Researcher: The target is a bacterial DUF507 family protein, with the sequence MEKYPEQSIAEKINKIVEETFKMIKDLEENKRIKILGTEEEIKKKLGLMFKKESEKKVEKDKSIWEASVAVREFLENALSEGLLEIQGESSEEKETNHTLLIERIKNNIYKFRSYWQF

The starting minibinder is MESREERRRRRRIRRMARRLIRLVREGDAREAERRIARVPNEDFGDLFDAVFEEIEELIGSESKREFLENAFIEIFDEVLDAYEEEAERRRRRR

Predicted complex (target, then binder):
């Protein structure tokens, strides 16, 4: 367990945002999603999500359900703003790709909680 | 608001989560991974959440909790890799 000043927390958020964006790029390369917005726009929204997650740690009880809600809120906003698009030729394929994106981001939330929160 | 059927499904998922945690604690992460890979797509996200919820509820040393969390982060990442590879093979067949 690490103790760091607030600047270190910001650095950890930036690192997980970079990792998450790289994962999103990998999903685009595999044709699961399409990136329509700029890298800056998407990273900004990811940063807001992870910053909110870092603040929830203090209240403990970090509801597992809340991780799913945080990811779905991020994705709903990104989709409605036209930053991302779920790909697929069928509704089944689209649902699979949607699930992959959600669960991959959620895994990074758990990773962030485990390593970067006090 | 949850139906009786949904409550039974969630209870089954929590039981599976506990079983998976026991497997990893006993050193059999490979078997845990194999079992997770067989889970229907519609249950995968809830199982994912249930595992971490059950870990949080364990009373004991912080190092044991951290070990389990790190192990399952890795296990789920591997399962998601396999799931994505399968989806890619299905797409290429078209």
């Amino acid at each position: 367990m690490e103790k760091y000043p607030e600047q270190s927390i910001a650095e950890k958020i930036n690192k997980i945002v970079e990792e998450t964006f790289k994962m999103i790029k990998d999903l685009e390369e595999n044709k699961r999603i399409k990136i329509l917005g700029t890298e800056e726009e998407i990273k900004k929204k990811l940063g807001l999500m992870f910053k909110k997650e870092s603040e929830k740690k203090v209240e403990k009880d970090k509801s597992i359900w809340e991780a799913s809600v945080a990811v779905r809120e991020f994705l709903e906003n990104a989709l409605s703003e036209g930053l991302l698009e779920i790909q697929g030729e069928s509704s089944e394929e689209k649902e699979t790709n949607h699930t992959l994106l959600i669960e991959r981001i959620k895994n990074n939330i758990y990773k962030f909680r485990s390593y970067w929160q006090f | 608001m949850e139906s009786r059927e949904e409550r039974r499904r969630r209870r089954r998922i929590r039981r599976m989560a506990r079983r998976l945690i026991r497997l990893v604690r006993e050193g059999d992460a490979r078997e845990a991974e194999r079992r997770i890979a067989r889970v229907p797509n519609e249950d995968f996200g809830d199982l994912f959440d249930a595992v971490f919820e059950e870990i949080e509820e364990l009373i004991g040393s912080e190092s044991k909790r951290e070990f389990l969390e790190n192990a399952f982060i890795e296990i789920f990442d591997e399962v998601l890799d396999a799931y994505e590879e399968e989806a890619e093979r299905r797409r290429r067949r078209r």

Modeller: All structures and outcomes here are computed, so each verdict reflects a predicted interface and not a measurement.

Researcher: What happens on changing the binder's glutamate 84 to aspartate, in helix 4?

Modeller: The mutant ranks far lower. Glu84 forms a salt bridge with the target's Arg104, hydrogen bonds with Asn30 and Arg32, and rests against Leu100. With aspartate, the model finds no reliable binding arrangement. The charge is unchanged, so the shorter reach probably matters.

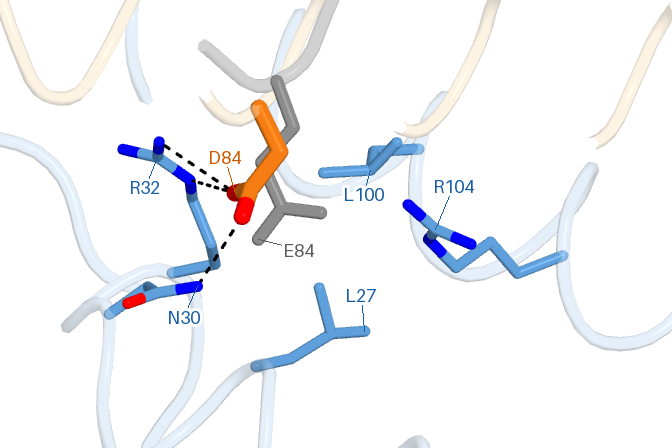
Glutamate 84 to aspartate near Asn30, Arg32, Leu100 and Arg104, with the old side chain gray, the new one orange and target residues blue. These views use one predicted model apiece and draw its polar contacts as dashes; the discussion ignores those that don't recur across predictions.

Researcher: And glycine 45 to lysine, in helix 3?

Modeller: That is strongly disfavored by the calculation. Gly45 only grazes the target's Glu103 and Lys106, and the lysine mutant cannot be placed with confidence. A long, positive side chain may crowd this spot or repel Lys106.

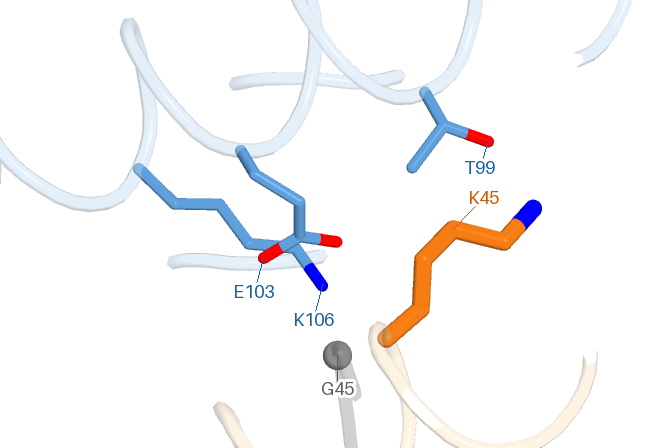
Glycine 45 to lysine, with the target's Thr99, Glu103 and Lys106.

Researcher: What about phenylalanine 48 to methionine, on the same helix?

Modeller: This is expected to be a much stronger binder, and it becomes the baseline. Both side chains lie against the target's Lys106, Asn107 and Tyr110, but Lys106 now also gains a backbone hydrogen bond with the binder's Gly45 and packing from Asp49. Flexible methionine may let the helix settle better than the rigid phenyl ring does.

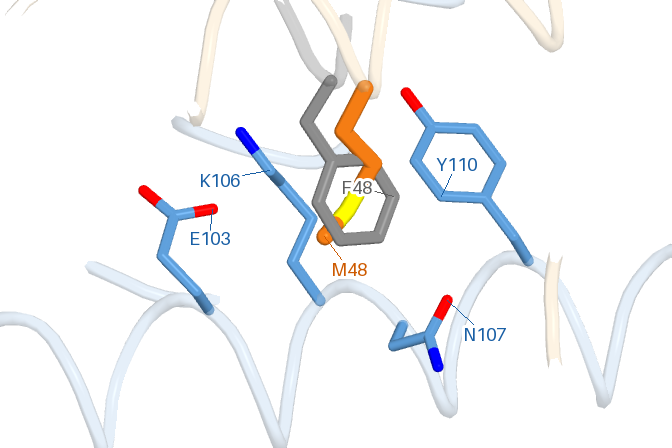
Phenylalanine 48 to methionine, with the target's Glu103, Lys106, Asn107 and Tyr110.

Researcher: With Met48 in place, how does isoleucine 73 to leucine fare in helix 4?

Modeller: It ranks lower. Leucine keeps the backbone hydrogen bond with the target's Asn107 and the packing on Lys111, and adds packing on Asn107 and Tyr110. Those contacts don't explain the decline, though isoleucine's branching may fit better.

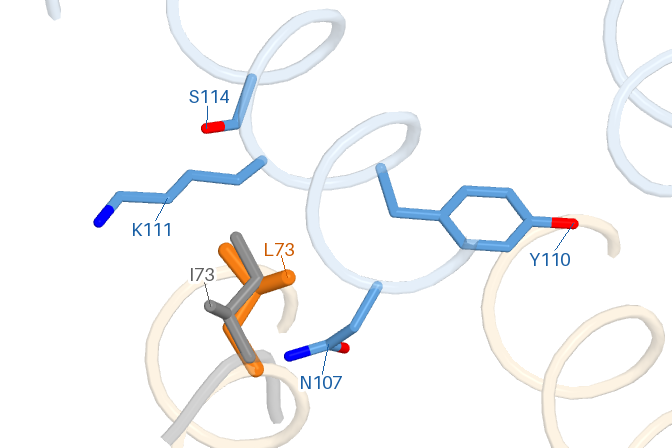
Isoleucine 73 to leucine, with the target's Asn107, Tyr110, Lys111 and Ser114.

Researcher: Suppose we change methionine 48 to histidine.

Modeller: The ranking is about level, so Met48 stays. Histidine covers the same target residues and adds hydrogen bonds to Glu103 and Asn107. These may just repay the cost of taking a polar ring out of water.

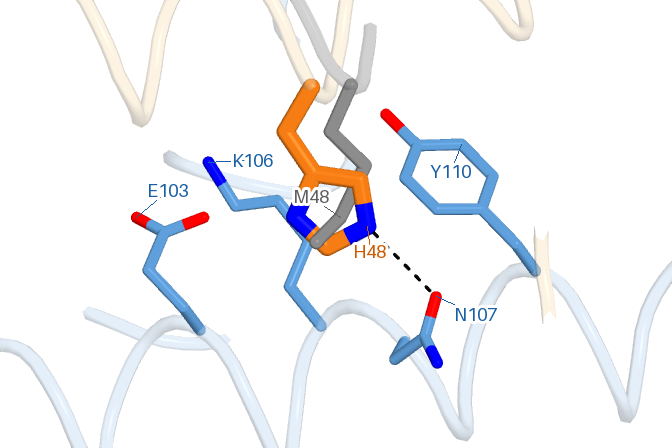
Methionine 48 to histidine, with the target's Glu103, Lys106, Asn107 and Tyr110.

Researcher: Over in helix 1, what does arginine 10 to isoleucine do?

Modeller: It makes the design less likely to bind, by the model. Arg10 leans on the target's Trp65, whereas isoleucine makes no lasting contact. Arginine's length and positive charge both suit an aromatic ring, which may be what is missed.

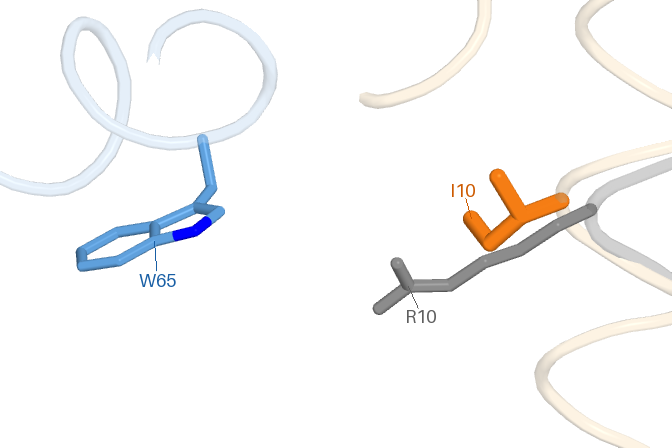
Arginine 10 to isoleucine, with the target's Trp65.

Researcher: And asparagine 70 to arginine, in helix 4?

Modeller: The calculation is essentially indifferent, and the baseline stands. Asn70 only brushes the target's Ser114, and arginine finds no regular partner. The binder's Asp49 stops packing on Ile64, at no evident cost.

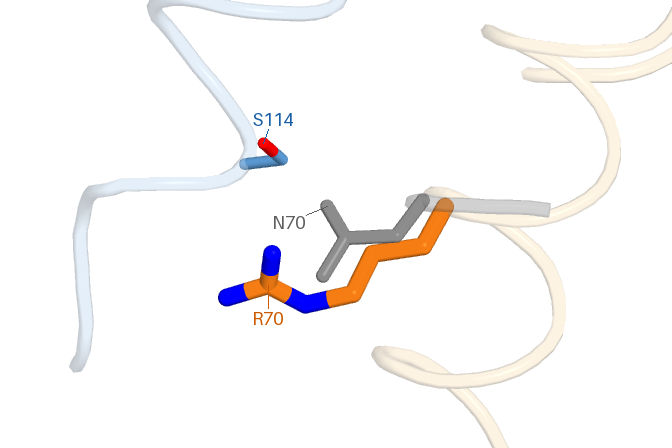
Asparagine 70 to arginine, with the target's Ser114.

Researcher: How about glutamate 84 to methionine?

Modeller: That is computed to be highly unfavorable. Glutamate's links to the target's Asn30, Arg32, Leu100 and Arg104 disappear, and the binder docks differently, with Met84 against Ile64 and Tyr115. Methionine offers length without charge and aspartate charge without length, so this position seems to need both.

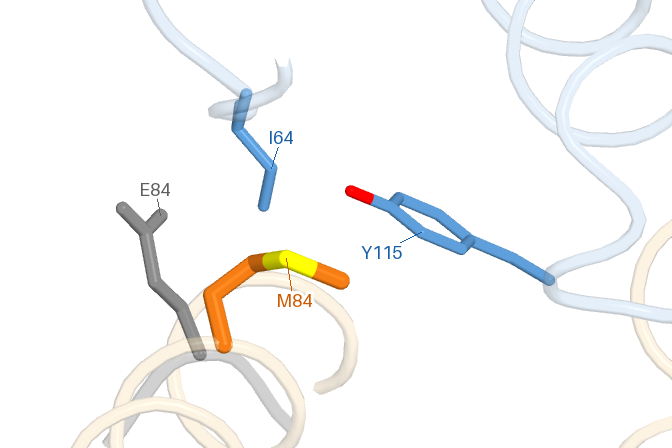
Glutamate 84 to methionine, with the target's Ile64 and Tyr115 and the old binder laid onto the new pose.

Researcher: What comes of leucine 80 to tryptophan, a helical turn away?

Modeller: We would expect a much weaker binder. Leu80 nestles against the target's Glu103 and Arg104, with a backbone hydrogen bond to the latter. Tryptophan yields no trustworthy complex, perhaps because its large ring cannot fit there.

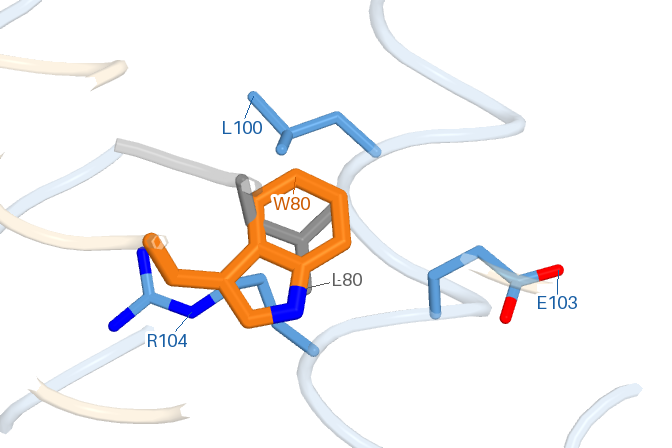
Leucine 80 to tryptophan, with the target's Leu100, Glu103 and Arg104.

Researcher: And glutamate 57 to glutamine, in helix 3?

Modeller: It ranks about the same and isn't kept. Glu57's packing on the target's Lys60 goes, as does the salt bridge from the binder's Arg94 to Glu93. Neither appears essential here.

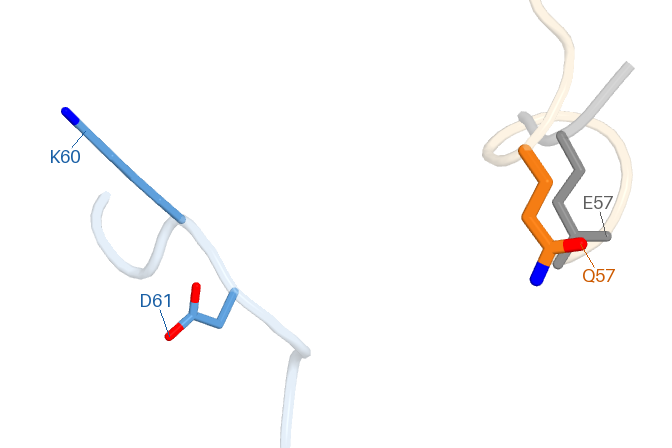
Glutamate 57 to glutamine, with the target's Lys60 and Asp61.

Researcher: What about arginine 90 to phenylalanine, late in helix 4?

Modeller: The calculation disfavors it heavily. Neither residue touches the target consistently, and the one change is new packing of the binder's Arg91 on the target's Glu93. The contacts leave this drop unexplained.

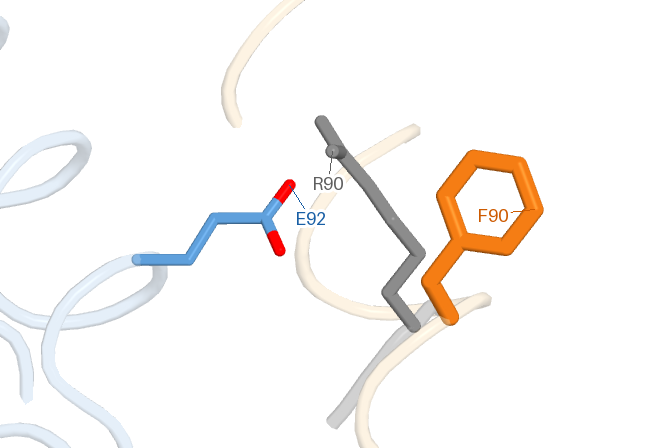
Arginine 90 to phenylalanine, with the target's Glu92.

Researcher: How does aspartate 81 to leucine compare, on that helix?

Modeller: It ranks far below the baseline. Asp81 forms a salt bridge with the target's Arg104, which leucine hardly reaches. The binder also loses hydrogen bonds from Leu80 to Arg104 and Glu84 to Asn30, along with Asp49's packing on Ile64, although Asn70 gains a bond to Ser114. The charge pair probably helps seat helix 4.

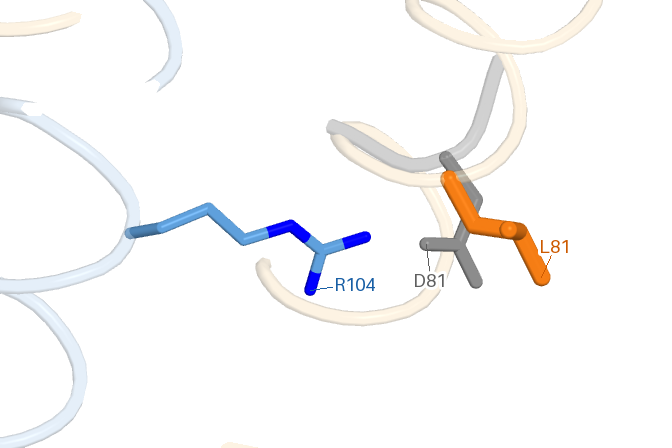
Aspartate 81 to leucine, with the target's Arg104.

Researcher: And phenylalanine 52 to isoleucine, in helix 3?

Modeller: The model rates it less likely to bind. Both residues touch the target's Tyr110. Elsewhere, the binder's Met48, Asn70 and Phe76 pick up contacts, while Asp49 stops packing on Lys106. A flat aromatic ring may simply meet the tyrosine better than a smaller, branched chain.

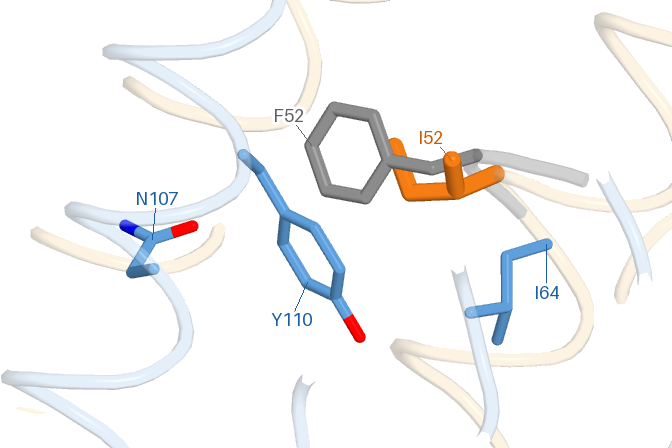
Phenylalanine 52 to isoleucine, with the target's Ile64, Asn107 and Tyr110.

Researcher: What does methionine 48 to arginine give?

Modeller: A much weaker binder is expected. Arginine gains a salt bridge and hydrogen bond with the target's Glu103, but gives up packing on Asn107 and puts positive charge beside Lys106. The binder's Gly45 loses its bond to that lysine, and Asp49 loses its packing there and its bond to Ser68. Repulsion plausibly outweighs the new pairing.

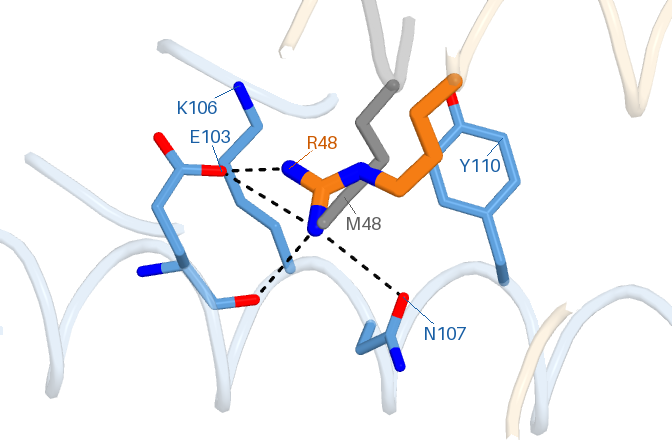
Methionine 48 to arginine, with the target's Glu103, Lys106, Asn107 and Tyr110.

Researcher: And methionine 48 to glutamine?

Modeller: This substitution is computed to be unfavorable. Glutamine still touches the target's Tyr110, but trades packing on Lys106 and Asn107 for hydrogen bonds. The binder's Asp49 and Glu84 lose packing too. Histidine added bonds while keeping the packing, which suggests that polar contacts cannot replace a close fit here.

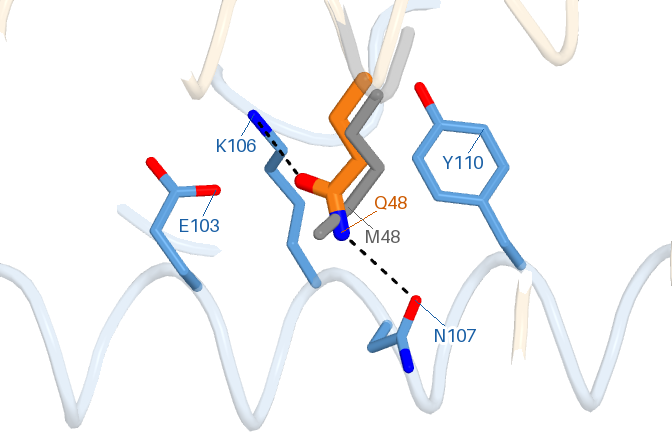
Methionine 48 to glutamine, with the target's Glu103, Lys106, Asn107 and Tyr110.

Researcher: What about asparagine 41 to leucine, also in helix 3?

Modeller: It is favored by the calculation and joins Met48 in the baseline. Asn41 has no stable partner, whereas leucine lies against the target's Thr96, Thr99 and Leu100, probably burying their nonpolar surface. Hydrogen bonds shift too: the binder's Asn70, Asp77 and Arg91 gain them, while Leu80 loses its bond to Arg104 and Glu84 its bond to Asn30.

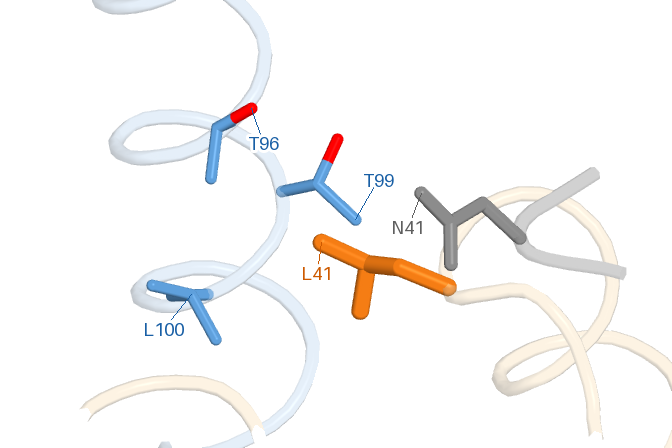
Asparagine 41 to leucine, with the target's Thr96, Thr99 and Leu100.

Researcher: From there, how does aspartate 49 to serine do?

Modeller: The mutant ranks lower. Asp49 forms a salt bridge with the target's Lys106, hydrogen bonds with Ser68 and Tyr110, and touches Ile64. Serine manages only a hydrogen bond to Lys106, and the binder's Arg94 parts from Glu93. Serine likely lacks the charge and reach to tie this patch together.

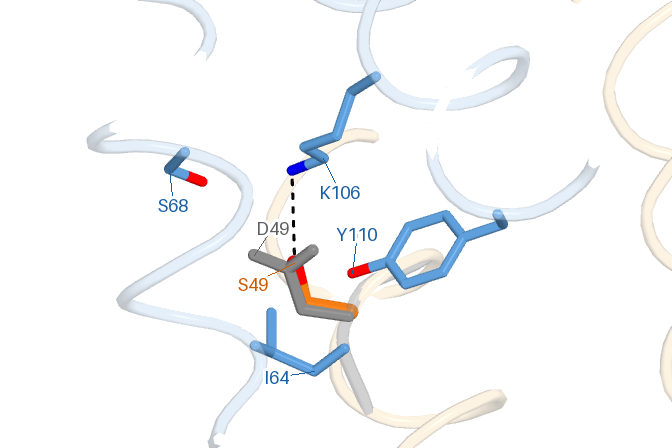
Aspartate 49 to serine, with the target's Ile64, Ser68, Lys106 and Tyr110.

Researcher: Which design is best overall?

Modeller: The one combining phenylalanine 48 to methionine with asparagine 41 to leucine. It ranks far above the start and has a confidently predicted interface. Its sequence is MESREERRRRRRIRRMARRLIRLVREGDAREAERRIARVPLEDFGDLMDAVFEEIEELIGSESKREFLENAFIEIFDEVLDAYEEEAERRRRRR

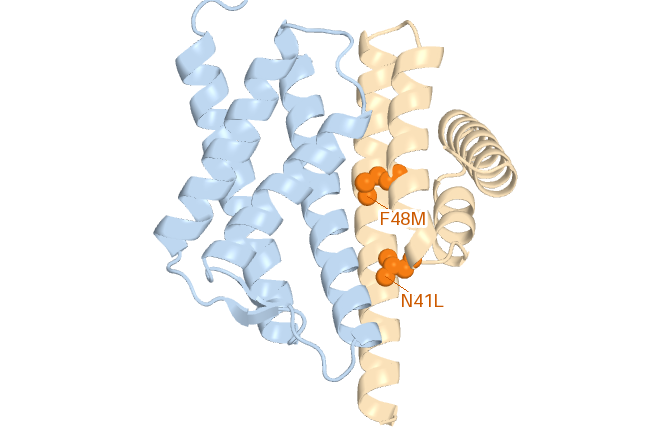
The final complex, with the target pale blue, the binder pale orange and the side chains that differ from the start as orange spheres.

Researcher: So what does this target want from a binder?

Modeller: The predictions favor close packing along the target helix running from Thr96 to Ser114, with acidic side chains meeting its positive ones. On the binder's helix 3, that means leucine at 41 against Thr96, Thr99 and Leu100, glycine at 45, and phenylalanine at 52 against Tyr110. Position 48 suits methionine, or histidine about equally, and Asp49 pairs with the target's Lys106.

On helix 4, they favor isoleucine at 73 and leucine at 80, with Asp81 facing the target's Arg104 and the longer Glu84 spanning Arg32 and Arg104. Binder positions 57 and 70 tolerate the substitutions tried, while Arg10 and Arg90 are better kept, the latter for unclear reasons.

The model argues against positive charge beside the target's Lys106, extra bulk at binder positions 45 and 80, shortening Glu84, and removing the charge at 49, 81 or 84.